Reading an antibody interface with T/G mismatch-specific endonuclease

The target, T/G mismatch-specific endonuclease from Pseudomonadota: MAAIRSRDTKPELIIRKGLHAQGFRFRLQGRDLPGRPDLVFPKYHALLWVHGCFWHGHSCPLFHWPKSREDFWRAKIGRNQERDAATWAAARAAGWRCGVIWECALKGRGRLSPGHDIDSLACWLSSDAVEFCIEGQWIDNAAYPPA

The starting antibody Fv: VH: EVQLVESGGGLIQPGGSLRLSCVVSGFTISKNDVSWIRQAPGKGLEWVSVIYDRGNIDYADSVKGRFTISRDSSQNTLYLQMNSLRAEDTAVYYCARDDTKQPAWGQGTLVTVSS VL: DIQMTQSPSPLSASVGDRVTITCQASQDIDKKLNWYQQKPGKAPKLLIHDASTLQAGVPSRFSGSGSGTDFTFTISSLQPEDIATYYCQQNDSDPLTFGGGTKVEIK

The predicted pose of the binder on its target:
Amino acid sequence: MAAIRSRDTKPELIIRKGLHAQGFRFRLQGRDLPGRPDLVFPKYHALLWVHGCFWHGHSCPLFHWPKSREDFWRAKIGRNQERDAATWAAARAAGWRCGVIWECALKGRGRLSPGHDIDSLACWLSSDAVEFCIEGQWIDNAAYPPA
Amino acid sequence: EVQLVESGGGLIQPGGSLRLSCVVSGFTISKNDVSWIRQAPGKGLEWVSVIYDRGNIDYADSVKGRFTISRDSSQNTLYLQMNSLRAEDTAVYYCARDDTKQPAWGQGTLVTVSS
Amino acid sequence: DIQMTQSPSPLSASVGDRVTITCQASQDIDKKLNWYQQKPGKAPKLLIHDASTLQAGVPSRFSGSGSGTDFTFTISSLQPEDIATYYCQQNDSDPLTFGGGTKVEIK
């Protein structure tokens, strides 16, 4: 199982510090919102999730199906993916702008250049665009981003 | 010169309603984040509500569902409609420009909720 | 919500004393902390923003320091006109929250 080491900088902290440096404010948890987003931006009417690539089954090189207990893990990650989709749909139906930043955009070989993730997020927040998704980029024939 | 002037405070019975006004000069209300902040007698400061320059609104949990913030850009005025008032709503209510470097505050208006 | 714990409260000191007020945030707020002064019957006045940056016209005897969760506000030499209640306020995350205040009195 490819897990994030406990001493690594958590993706959420990277995003928080970057947004603070650009002067944004947010709430850290939406207790009363669909799916309890990681960040809430009331000023921009926007929600953000920071997804770990393993736990949410992202189609990127950071995700590998565990070699043991395959049926268990496929069921568990499949339920997470279904929950992610339902959560997104519920938030959108409630009128929220919705964004996701995948772990692979922030860490690892496919991570985007320094500050690019934060600049893209800030641009989206300040825009009228309803949805936002940013993922890592891979050059050496990984199946990412999908066609 | 930036000025914010609150009015509409007074004595009201529990369950009653009151509407506060804040007339702003020296900046355009619709181009700024503007807030209500209150201070119970002898107590600290508590944020109540904000209307952002984009028009989005947020409330403290203690007032959500009972208070409504609004603005009138043509009169450069911020409002707070307070319904279902409780004794714990007794406070001086300030309106403020919510700016991290150049906040501006009014002098406040007293709301007393008492039997 | 981010809780701000402020101490001491109250505080008595003599003219010329060094006064120190501390503020602790319930989570990391970086340097997103303000210090306000409120005199009796008046609205709060911002003295310091971003933990350590003095507002224009604020006397140099006022200072602030800290980051993360622990912050300090200092009056290097207390003057009679400094009698007031001092509040810390975080602006890292909504809702914006204030410390409980420190009433500074001359003994």

H: and L: mark the binder's heavy and light chains, and unprefixed residues are the target's. Numbering is sequential along each chain.

The site is rich in positive charge. It includes helical residues R16, H20, P42 and K43, and a loop running from R25 to L28. At the start, H:D33, H:D58 and H:D98 form salt bridges with K43, R27 and R25, respectively. All structures and outcomes here are computed, with no experimental check.

Are Y to N at position H:52 and D to F at H:58 favourable for binding?

Prediction: No, strongly unfavourable. H:Y52 rests against P42 and K43, and H:D58 pairs with R27. The candidate cannot be placed reliably, so blaming lost packing and charge pairing is an inference. The starting design stays.

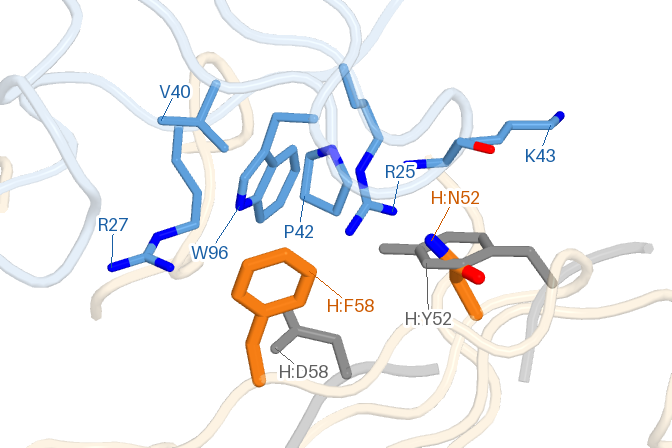
Y to N at H:52 and D to F at H:58 near R27, P42 and K43, with old side chains gray, new ones orange and target residues blue. Throughout, dashed lines are the polar contacts of just the one model drawn; some don't hold up in repeat predictions, and the text doesn't count them.

Which way does binding move with Y to M at position H:52 and D to W at L:92?

Prediction: Sharply downward. The substitutions remove the ring beside P42 and K43 and the aspartate that hydrogen-bonds to H20. No dependable structure shows which matters more.

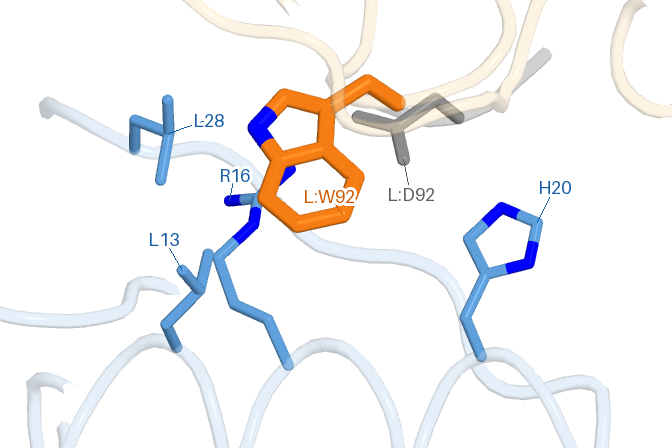
D to W at L:92, beside R16, H20 and L28.

Would the binder hold more firmly with R to W at position H:54, N to D at H:56 and D to E at H:98?

Prediction: No, less firmly. Originally, H:R54 lies against K43 and Y44 and bonds to D128 and the S127 backbone, H:N56 hydrogen-bonds to the P42 and K43 backbone, and H:D98 pairs with R25. The new arrangement is uncertain, though aspartate's lack of a hydrogen-bond donor may matter at H:56.

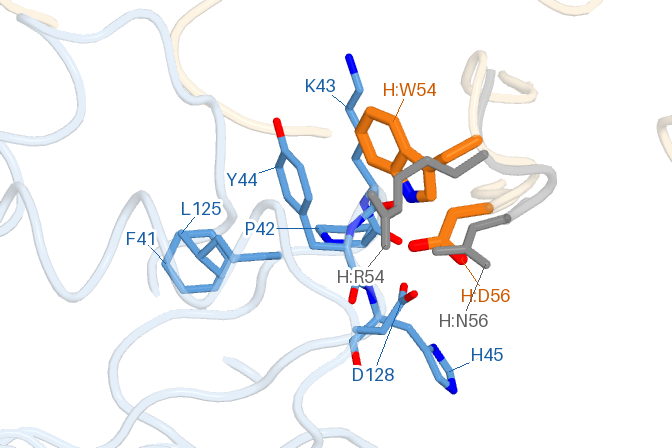
R to W at H:54 and N to D at H:56, overlaid on the earlier pose near P42, K43, Y44 and D128.

Is the binder worse after Y to Q at position H:52 and N to K at H:56?

Prediction: Yes, far worse. Both original residues engage P42 and K43. No trustworthy pose emerges, but losing the ring while adding positive charge near K43 is a plausible cause.

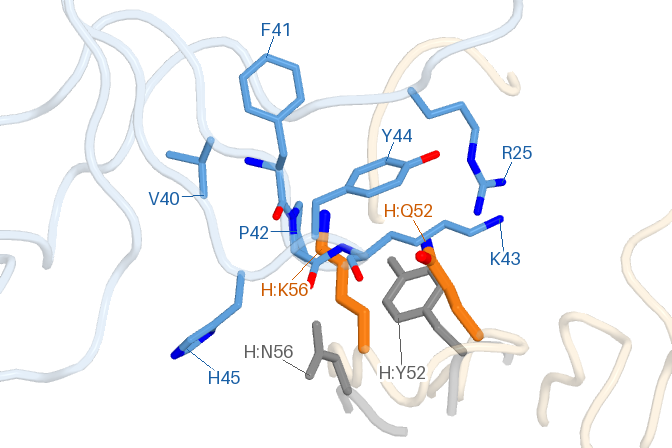
Y to Q at H:52 and N to K at H:56, overlaid on the earlier pose near P42 and K43.

Do K to Y at position L:32 and S to W at L:93 make a stronger binder?

Prediction: No, about equivalent. Tyrosine meets H20 as lysine does. Tryptophan trades serine's hydrogen bond to the F26 backbone for packing against R16, F26, R27, L28 and L39. The L:N91 backbone gains a bond to H20, while L:D94 loses touch with R27 and L:L96 with R25, perhaps cancelling the gains. Neither substitution is kept.

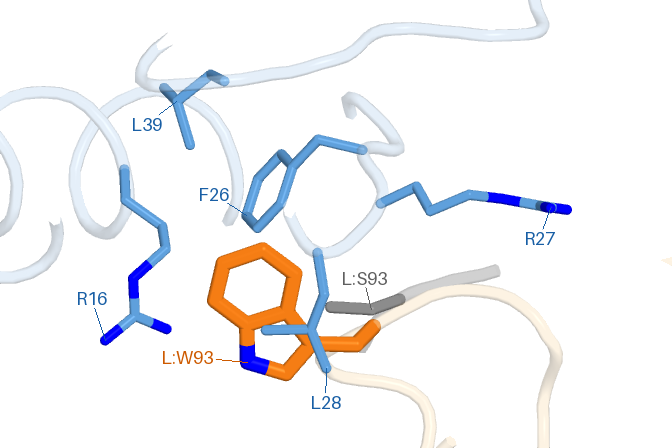
S to W at L:93, among R16, F26, R27, L28 and L39.

Do R to D at position H:54 and D to Y at H:58 compromise recognition?

Prediction: Yes, severely. The side chains that form salt bridges with D128 and R27 are both replaced. Aspartate at H:54 might also repel D128, although the candidate's placement is unresolved.

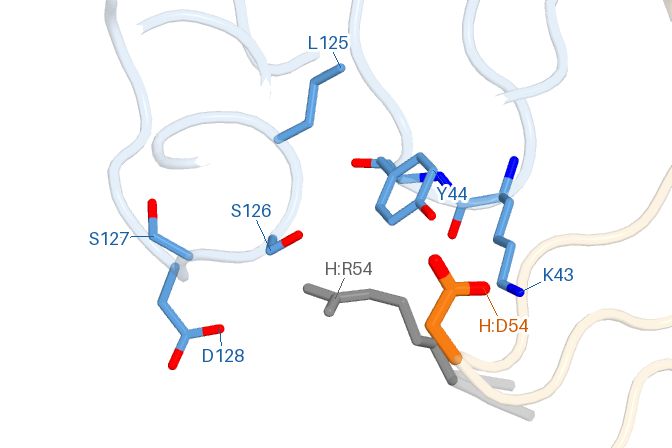
R to D at H:54, overlaid on the earlier pose near K43, Y44, S127 and D128.

Is it favourable to change D to E at position H:98 and D to K at L:92?

Prediction: No, strongly unfavourable. The aspartates engage R25 and H20, respectively. Glutamate's extra length may misplace the salt bridge, and lysine may repel R16, but no reliable structure supports either idea.

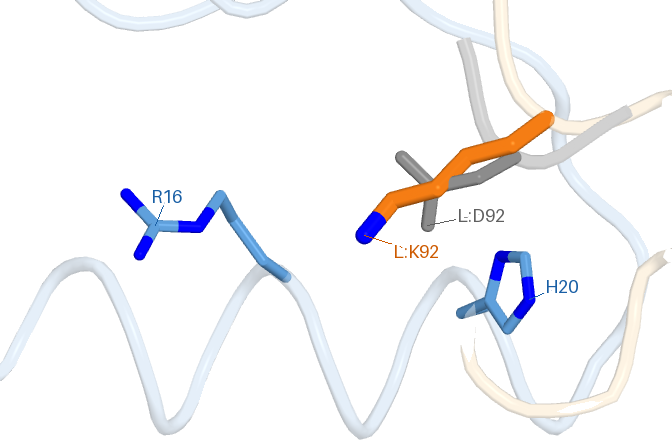
D to K at L:92, beside R16 and H20.

In which direction do D to H at position L:30 and D to W at L:94 shift binding?

Prediction: No appreciable shift. Where L:D30 only grazes H20, histidine hydrogen-bonds to it and touches K17. Tryptophan gives up the R25 salt bridge, keeps the backbone bond to F26 and spreads over R25, F26, R27 and P42. L:N91 picks up R25, while H:D61 loses its salt bridge with R31. The exchanges seem to balance, and the starting design stays.

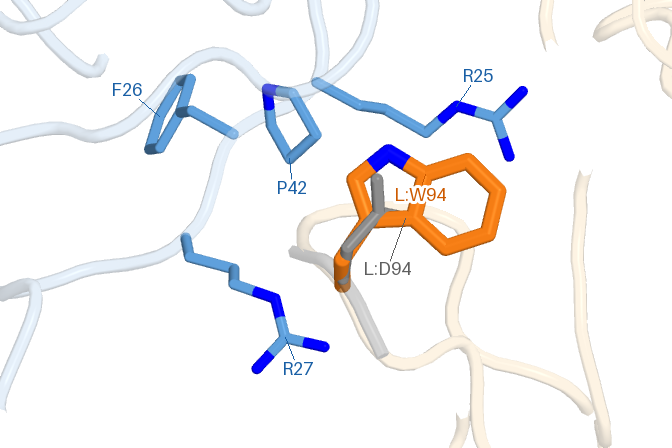
D to W at L:94, near R25, F26, R27 and P42.

Would Y to F at position H:52 and S to A at L:93 give a firmer hold?

Prediction: Yes, firmer. Phenylalanine keeps a ring against P42 and K43 and also reaches R25. Alanine exchanges the bond to F26 for contact with L28. Shedding hydroxyls may suit these nonpolar contacts, even though L:D94 and L:L96 lose packing on R27 and R25. This candidate becomes the best design so far.

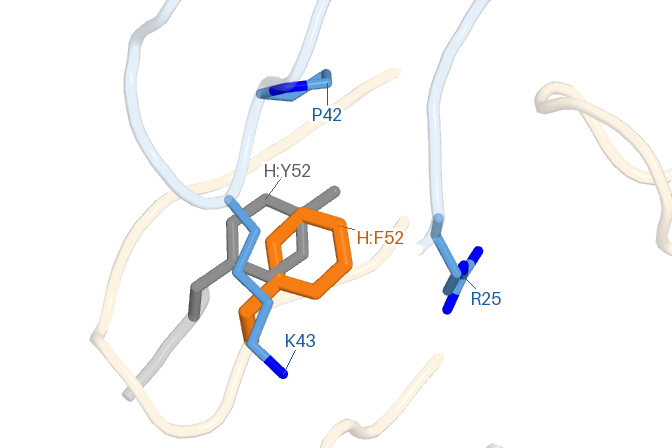
Y to F at H:52, beside R25, P42 and K43.

After K to Y at position L:32 and L to Q at L:96, is the candidate worse than the best design so far?

Prediction: No, it binds better. L:32 still lies against H20, and L:96 still only brushes R25. Elsewhere, H:D33 gains a salt bridge with R25 and the L:N91 backbone bonds to H20, while L:D92 loses its hydrogen bonding to H20. Removing a lysine near a positive surface may help, although the same substitution brings no net gain alongside L:W93. Both substitutions carry forward.

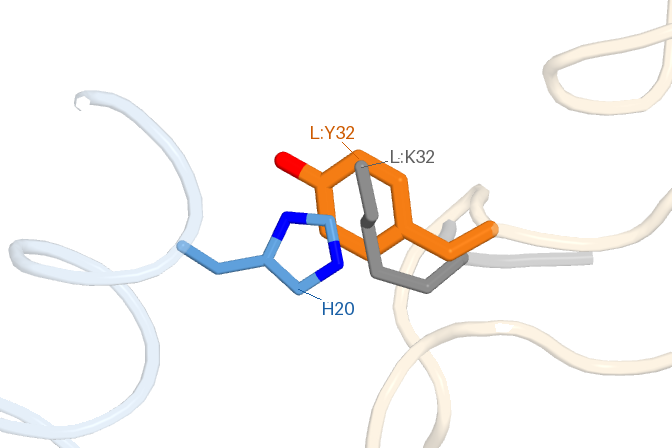
K to Y at L:32, beside H20.

Is binding stronger with I to V at position H:57 and D to Y at L:92?

Prediction: No, about the same. Valine loses a marginal contact with P42. Tyrosine trades the salt bridge that L:D92 now makes with R16 for packing against H20 and F26 and a backbone bond to H20, while L:D28 pairs with K17. The trade appears even, and neither substitution is kept.

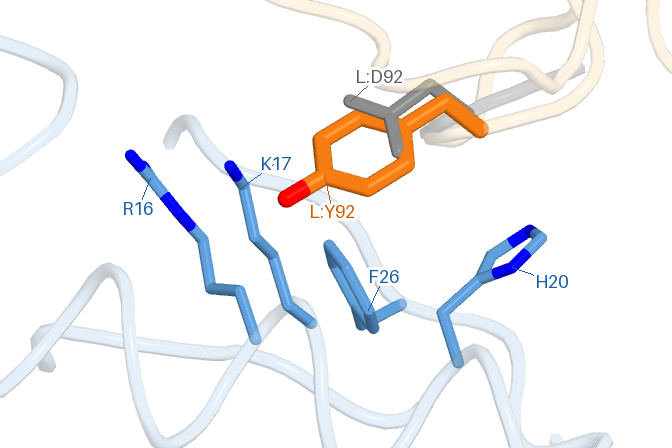
D to Y at L:92, near R16, K17, H20 and F26.

Does recognition suffer with N to V at position H:56 and Q to K at L:96?

Prediction: Yes, greatly. Valine touches P42 and K43 but cannot replace asparagine's hydrogen bonds to their backbone. Lysine puts positive charge close to R25. Both could contribute, as could the loss of H:F52 and H:D58 packing on P42 and of the H:Y59 backbone bond to R27.

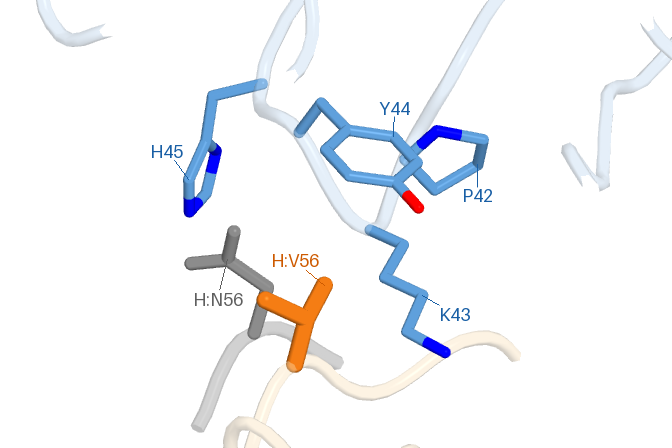
N to V at H:56, near P42, K43, Y44 and H45.

Would you expect N to M at position H:56 and Y to F at L:32 to favour binding?

Prediction: No, the pair is unfavourable. Methionine lies against K43 and H45 without asparagine's hydrogen bonds. Phenylalanine preserves the H20 contact, so H:56 is the likelier cause, though it is not tested alone.

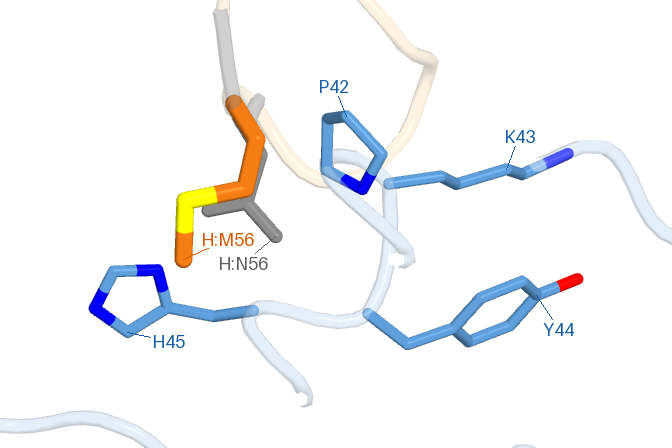
N to M at H:56, near P42, K43, Y44 and H45.

Where does binding go with F to Y at position H:52 and Q to L at L:96?

Prediction: Downward. Both substitutions restore starting residues. Tyrosine keeps P42 and K43 but loses R25, which leucine, like glutamine, scarcely reaches. These small contact differences do not clearly explain the decline. H:F52 and L:Q96 stay.

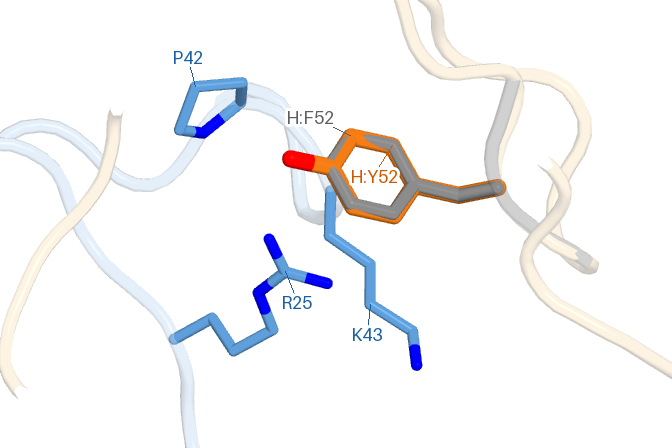
F to Y at H:52, beside R25, P42 and K43.

Would the hold be firmer with I to V at position H:29, N to S at L:91 and D to Y at L:92?

Prediction: Yes, firmer. Tyrosine replaces the R16 salt bridge with a hydrogen bond and nestles against R16, H20 and L28. Its backbone bonds to H20 as L:91 gives up that role. H:29 has no stable target contact before or after, and H:D33 and H:F52 let go of R25. Since L:Y92 brings no gain alongside H:V57, the smaller neighbour at L:91 may help it settle here. All three substitutions are kept.

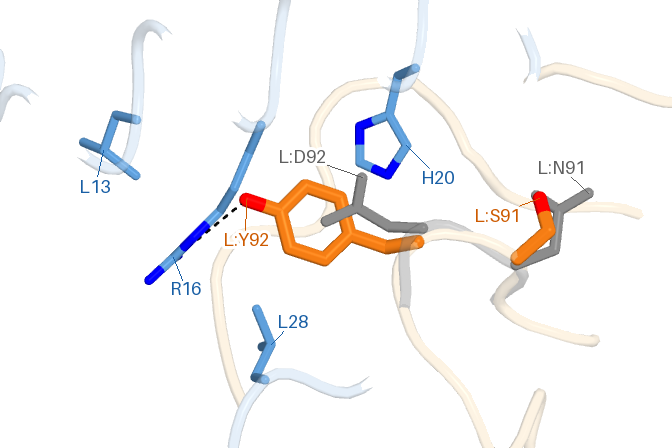
D to Y at L:92 and N to S at L:91, near L13, R16, H20 and L28.

This candidate is the best overall, with a confidently modelled interface and far better predicted binding than the start: VH: EVQLVESGGGLIQPGGSLRLSCVVSGFTVSKNDVSWIRQAPGKGLEWVSVIFDRGNIDYADSVKGRFTISRDSSQNTLYLQMNSLRAEDTAVYYCARDDTKQPAWGQGTLVTVSS VL: DIQMTQSPSPLSASVGDRVTITCQASQDIDKYLNWYQQKPGKAPKLLIHDASTLQAGVPSRFSGSGSGTDFTFTISSLQPEDIATYYCQQSYADPQTFGGGTKVEIK

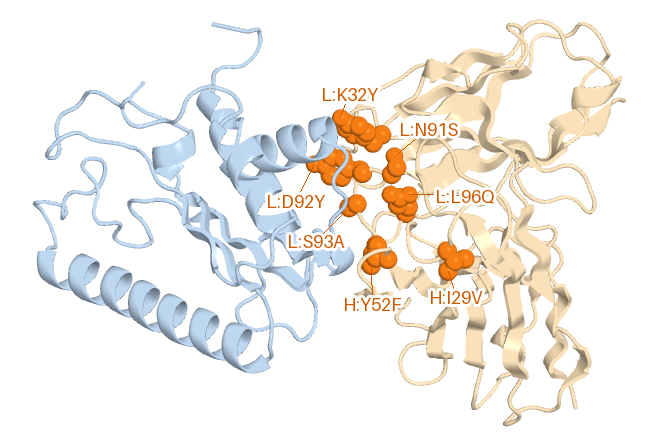
The whole final complex, with the target pale blue, the binder pale orange and side chains that differ from the start as orange spheres.

The predictions favour a binder that meets this target's positive charges with aspartates: H:D33 and H:D53 at K43, H:D58 at R27, and H:D98 and L:D94 at R25. Around P42, K43 and Y44, they favour an aromatic ring at H:52, with phenylalanine in the best design, a hydrogen-bonding asparagine at H:56 and arginine at H:54. Around R16, H20 and L28, they favour tyrosines at L:32 and L:92, with small residues at L:91 and L:93. Neutral glutamine is accommodated at L:96.

Candidates fare worse in the predictions when they lose the H:52 ring, replace H:R54, H:N56, H:D58 or H:D98, or bring a new lysine to this positive surface. Extra tryptophan contact at L:93 or L:94 brings no evident gain. Because every substitution is tested in company, these preferences are best read as combinations.